Editing a minibinder against ribosome-recycling factor

The target was ribosome-recycling factor from Helcococcus, with this sequence: MVDKLIKNGKVHLEEHVNKYRESLNTIRAGRANPALVENIGFNYYGTETPIKNAATITVPEARLLVIQPWDASQLKEIEKAILASNIGITPSNDGKVLRLPFPELNESTRKNLVKDVKNKGEQSKIGIRNYRREMIDTVKKAEKDKEISEDERKALEDDVQKLIDEYIKKLDEVTKAKEKELLTI

The starting minibinder had this sequence: LEEEFMELVRMLQHLAKIAREIRAAKREGAPESEIRFLERLYRNVARAFGRKLREFIRMVREHRRRHGQ

Predicted complex (target, then binder):
């Protein structure tokens, strides 16, 4: 139980930071990015299917994303799924491909997106802090149950704090990288 | 008629891609649920291809009948 605490904590925190990173990928930085649409699901011959499994997604220009289905009869279903996704982009459908134009960000929109990223980062940190509390409670219970000594508890609490500090730093690095992306044209 | 033929070709290309993805997923030890999803996708696309192929053959036979072939 406690002998795997740090190992299991590292796996959990890594997964948490990865989920945070993925959530930031949906924030539009004024450039086309396949990550914005590739996992949107649509009904493909009776099976809920991500767009990436039924279409080729390309970015021929910085602010244009093109979706070419392997089966052109699916264009309307994919278009419908994109419109329902609330990505805020209306596809142009020419019967062969969908074209998703990404408008240039203005200064006000860019500033608002930076604030949104900072807010998401703070919410993600709350999750890490809640997990820290769970880990510390586990260590304290193990001492109370005499599974570990007081010295072992103190050492584990220090290891937990070091682990948490490491992942807070990683999360801050992810946040700063996204902020820099939003501030760069 | 040419357009319908090209749709069939693209569907065959898609089937080939899914088949490669299934082989790669099995080789890499991907979760069974992922492999089952890809296999289901393959079957559904193959079924749709069969329907479109039969329709295309019917269209070719109708065109030949009208043009004395």

All structures and binding outcomes described here were predicted by computation rather than measured.

Round 1 set the binder edit Asn44→Asp against the starting design, and its predicted binding was far inferior. Asn44, on the binder's second helix, had hydrogen-bonded to the target's Thr47 and to the backbone of its Tyr45. With aspartate, the binder could not be placed reliably on the target. Aspartate has nearly the same shape but carries a negative charge, which may have been costly to bury here.

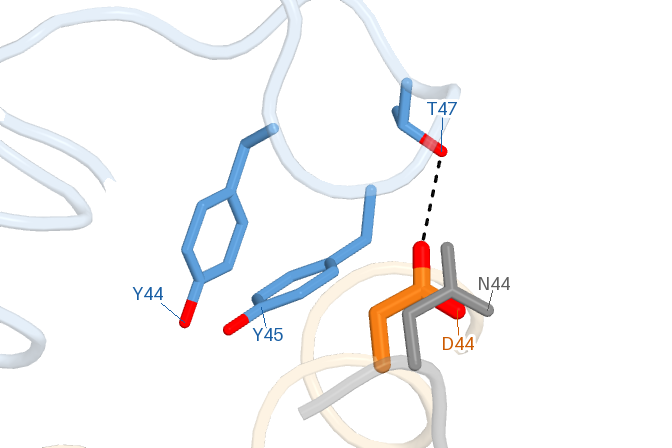
Asn44→Asp, with the old side chain in gray, the new one in orange and the target's Tyr44, Tyr45 and Thr47 in blue. Dashes in these pictures mark polar contacts in a single prediction; a bond that most other predictions lack is treated as absent in the text.

Round 2 tried Leu12→Ser on the binder's first helix, and the predicted affinity held steady. Neither the greasy leucine nor the small, polar serine made lasting contact with the target, which probably explains why such different chemistry mattered so little. The edit was not kept.

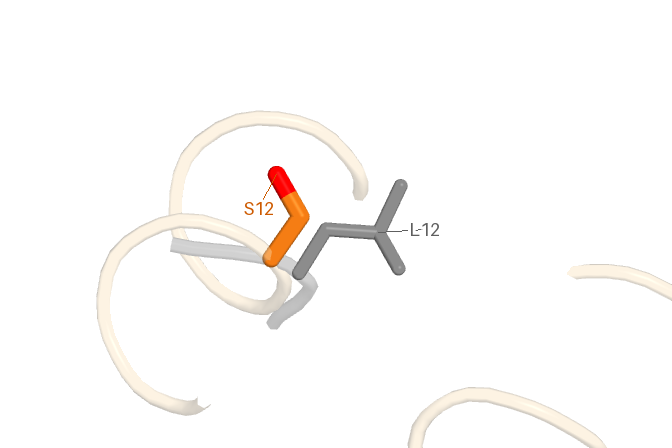
Leu12→Ser, with no target residue close enough to be drawn.

In round 3, Arg10→Ile seemed to hurt modelled binding. Arg10, on the first helix, had rested against the target's Trp70, while the variant's position on the target was uncertain. A long, flexible arginine can lie along an aromatic ring, and the shorter, branched isoleucine may have been unable to do the same. Arginine stayed.

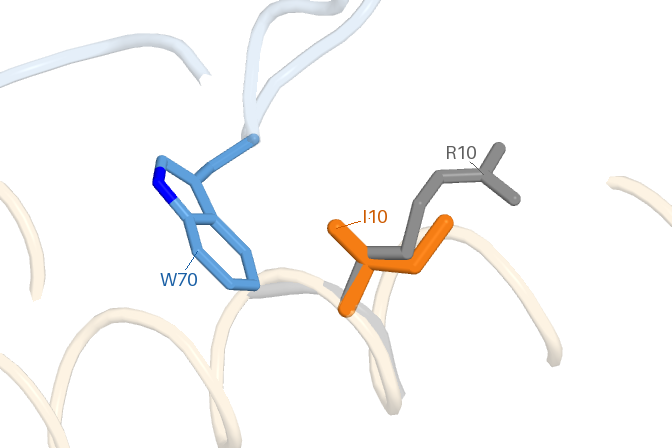
Arg10→Ile beside the target's Trp70, with the variant laid onto the earlier design's pose.

Round 4 tested Gln13→Asn, and the verdict was a predicted loss. Gln13, one turn further along the binder's first helix, had also leaned on the target's Trp70, and the variant gave no dependable bound arrangement. Asparagine keeps the amide group but is one carbon shorter, suggesting that reach mattered here. The starting design remained the best design so far.

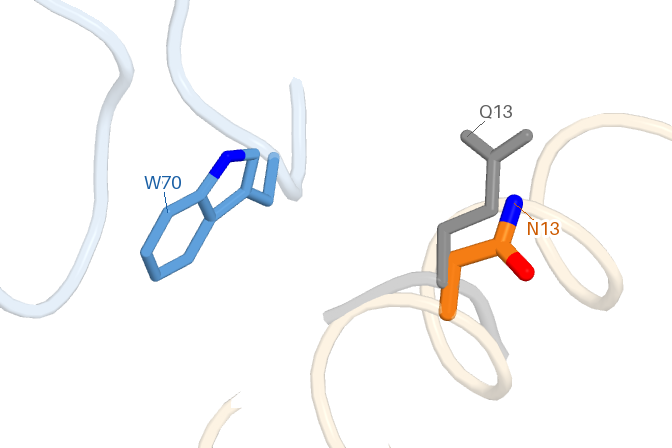
Gln13→Asn next to the target's Trp70.

Round 5 compared Glu7→Ile + Phe37→Gln with the best design so far, and computed binding was far weaker. Glu7, on the first helix, had only grazed the target's Ala72, whereas Phe37, on the second, had lain across its Thr47, Thr49 and Asn53. The new complex was too uncertain to read contacts from. Trading a broad aromatic face for a polar amide was a plausible cause, but the round could not separate the two edits. Both were dropped.

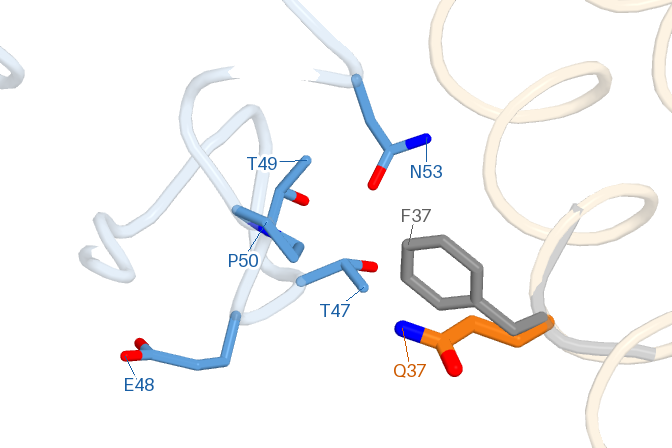
Phe37→Gln overlaid on the earlier design's pose, with the target's Thr47, Glu48, Thr49, Pro50 and Asn53.

With Glu7→Tyr + Ala48→Phe in round 6, the predicted affinity declined sharply. Ala48, on the binder's second helix, had sat against the target's Tyr45, and Glu7 had been at the fringe of the interface. No convincing fit emerged with aromatic rings at both positions. Phenylalanine may have crowded a space suited to a methyl group, although the new tyrosine could also have contributed. Neither edit was kept.

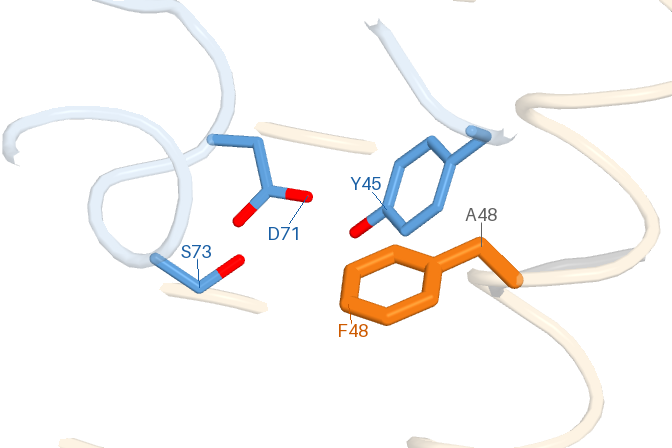
Ala48→Phe overlaid on the earlier design's pose, with the target's Tyr45, Asp71 and Ser73.

In round 7, Asn44→Ala seemed to help predicted binding. Alanine gave up the hydrogen bonds to the target's Thr47 and Tyr45 backbone, and only brushed those residues. Packing appeared elsewhere, however: the binder's His14 met the target's Ala54, its Phe37 reached the target's Pro50, and its Leu41 met the target's Thr49. His14 also stopped packing against the target's Tyr44.

A small, nonpolar side chain may have let the helices settle more snugly, a reading that also fits the poor result with aspartate at this position. Interface hydrogen bonds do not always repay the cost of taking a polar group out of water. Ala44 was carried forward.

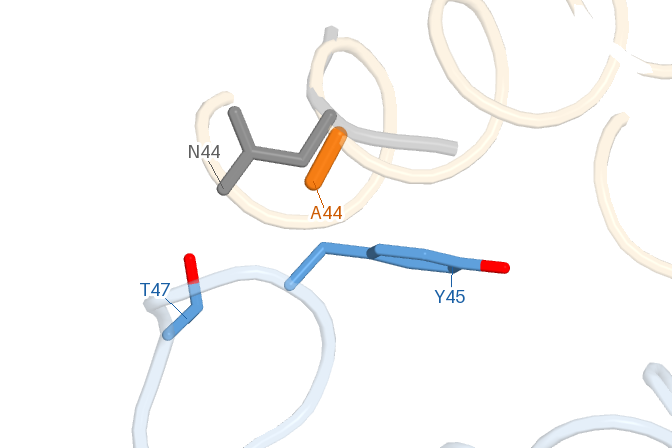
Asn44→Ala beside the target's Tyr45 and Thr47.

Round 8 added His14→Trp, and the verdict was a predicted gain. On the first helix, histidine had touched the target's Ala54 and Trp70 and hydrogen-bonded to the backbone of its Asn53. Tryptophan kept all of this and also reached the target's Tyr44 and Asp71. Its larger ring system still offers an NH donor, so it probably filled the site better without sacrificing the polar link.

There were trade-offs, as the binder's Gln13 lost touch with the target's Trp70, and its Leu41 with the target's Tyr44 and Asn53. The variant carrying Trp14 and Ala44 became the best design so far.

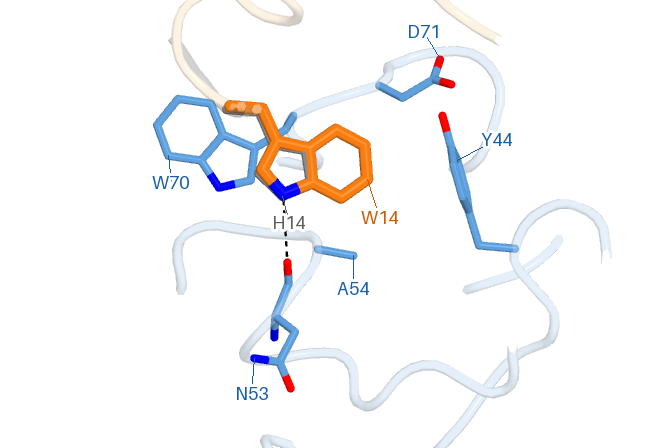
His14→Trp among the target's Tyr44, Asn53, Ala54, Trp70 and Asp71.

Round 9 set Lys52→His against that design, and its modelled binding was far inferior. Lys52, on the second helix, had formed a salt bridge with the target's Asp71, and the variant had no well-defined placement. Histidine is shorter and mostly uncharged at neutral pH, so it likely could not maintain the pairing. Lysine was retained.

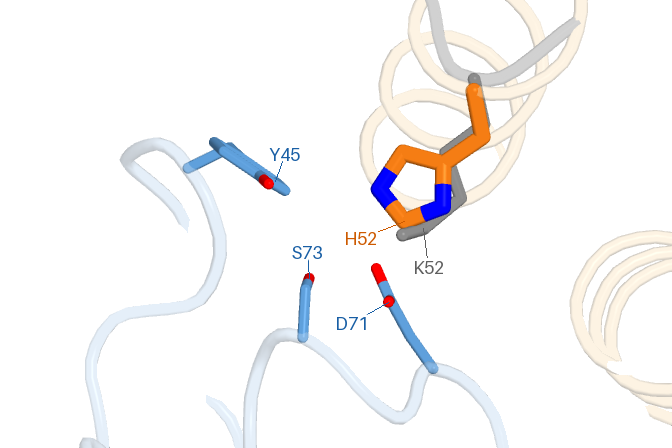
Lys52→His laid onto the earlier design's pose, near the target's Tyr45, Asp71 and Ser73.

For Lys17→Met in round 10, the computed affinity fell steeply. Lys17, on the first helix, had lain against the target's Trp70, and the methionine version could not be positioned with confidence. Methionine offers a similarly long, flexible chain but no charge, so the positive tip may have mattered, perhaps through attraction to the aromatic ring. The edit was discarded.

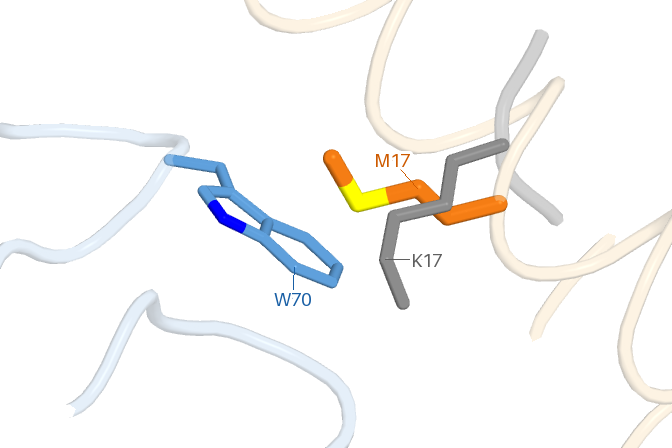
Lys17→Met beside the target's Trp70.

In round 11, Glu3→Asp seemed not to matter for predicted binding. This position lay near the start of the binder's first helix, and neither residue touched the target consistently. The edit shortened the side chain while preserving its negative charge, and it was not carried forward.

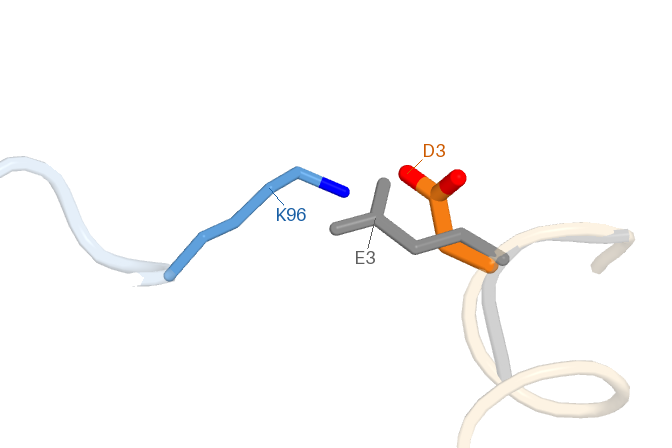
Glu3→Asp, shown with the target's Lys96.

Round 12 tested Glu3→Thr, and the verdict was a large predicted loss. Glu3 had held no stable contact, yet the variant lacked a reliable bound pose, so the contacts did not explain the result. Since aspartate had been tolerated, a negative charge may have been useful here, either for stabilizing the start of the helix or for longer-range attraction to the target. Glutamate stayed.

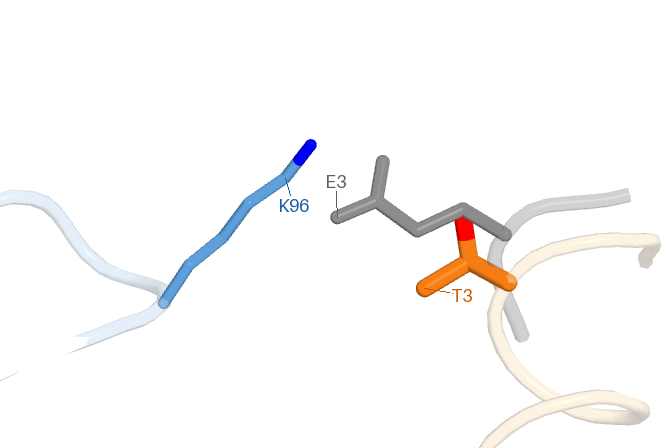
Glu3→Thr, shown with the target's Lys96.

Round 13 compared Phe37→His with the best design so far, and binding was predicted to be far weaker. The binder's Phe37 had by now covered the target's Thr47, Thr49, Pro50 and Asn53, while the histidine variant found no clear fit. Histidine is also a flat ring, but smaller and more polar, suggesting that this patch needed hydrophobic surface. That agreed with round 5, where glutamine had been part of a losing pair. Phenylalanine was retained.

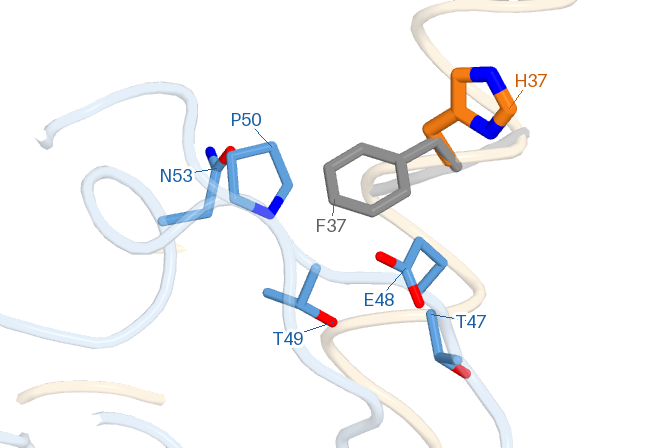
Phe37→His laid onto the earlier design's pose, with the target's Thr47, Glu48, Thr49, Pro50 and Asn53.

With Val45→Asp + Lys52→Arg in round 14, the expected affinity dropped sharply. On the second helix, Val45 had pressed against the target's Tyr44, and Lys52 had paired with the target's Asp71. The variant's contacts could not be assigned with confidence. Aspartate put a charge where a nonpolar contact had been, while arginine kept the positive charge but changed its shape and reach. Either or both could have been responsible, and neither was kept.

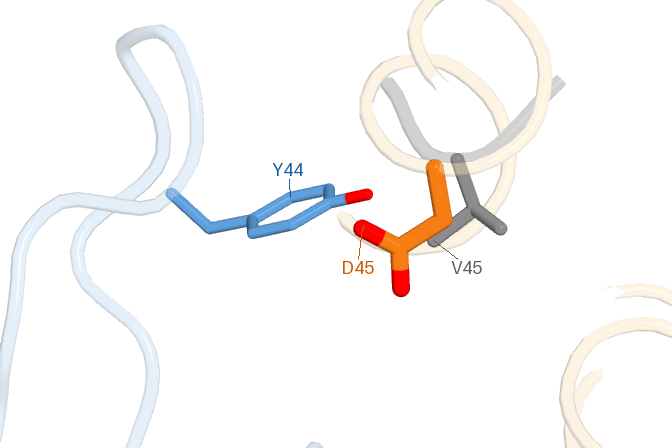
Val45→Asp overlaid on the earlier design's pose, beside the target's Tyr44.

In round 15, Arg66→His appeared to make little difference to modelled binding. The position lay at the far end of the binder's second helix, where neither side chain had a persistent partner on the target. There was probably little to gain or lose there, and the best design so far was unchanged.

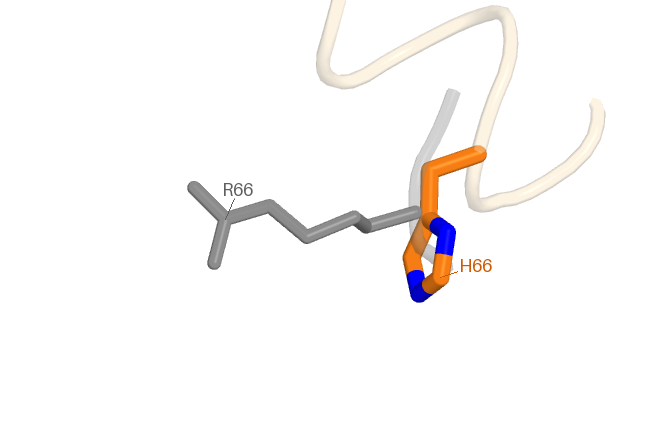
Arg66→His, with no target residue near enough to be shown.

Round 16 tested Glu7→Asn + Glu55→Arg, and the verdict was a predicted gain. Where Glu7 had only skimmed the target's Ala72, Asn7 hydrogen-bonded to that residue's backbone and to the target's Asp71. The binder's Lys52 also gained a hydrogen bond to the target's Ser73. Position 55, on the second helix, had no regular contact before or after.

A neutral amide plausibly suited the neighborhood of the target's Asp71 better than another negative charge did. Still, reversing the charge at position 55 could have acted indirectly, so neither edit could be credited alone. Both were carried forward.

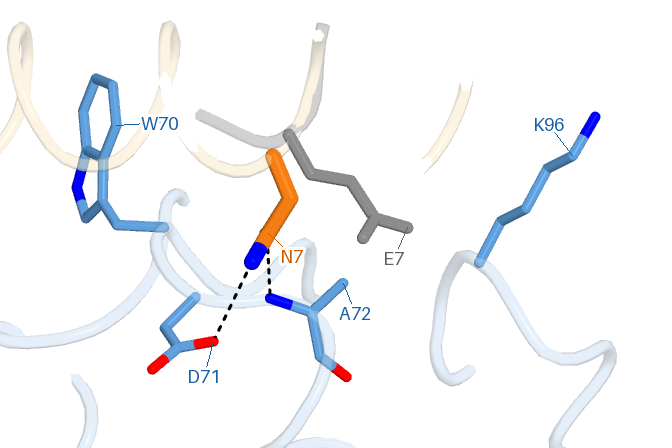
Glu7→Asn with the target's Trp70, Asp71, Ala72 and Lys96.

The best design overall combined Glu7→Asn + His14→Trp + Asn44→Ala + Glu55→Arg. It was predicted to bind far better than the starting design, and its interface was modelled with confidence.

Its sequence was: LEEEFMNLVRMLQWLAKIAREIRAAKREGAPESEIRFLERLYRAVARAFGRKLRRFIRMVREHRRRHGQ

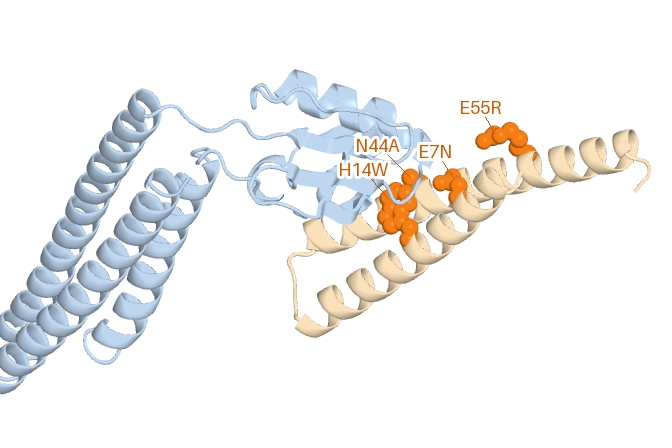
The whole final complex, with the target in pale blue, the binder in pale orange and the side chains that differ from the start as orange spheres.

Against this target, the predictions favored a binder that covered the target's aromatic Tyr44, Tyr45 and Trp70 and offered polar partners to its Asp71. On the binder's first helix, that meant a large aromatic hydrogen-bond donor at position 14, along with the long side chains of Arg10, Gln13 and Lys17, all of which lay against the target's Trp70 in the final model. A neutral amide at position 7 fitted too, though it was only tested alongside Arg55.

On the binder's second helix, the predictions favored a hydrophobic ring at position 37, a small alanine at 44 and a lysine at 52 to reach the target's Asp71. The binder's Leu41, Val45 and Ala48 completed the nonpolar face. The changes to avoid were shortening the side chains at positions 10 and 13, removing the charge at 3, 17 or 52, making 37 polar and putting an acid at 44. An acid at 45 and a bulky ring at 48 also looked unfavorable, with the caution that each was tried only as part of a pair.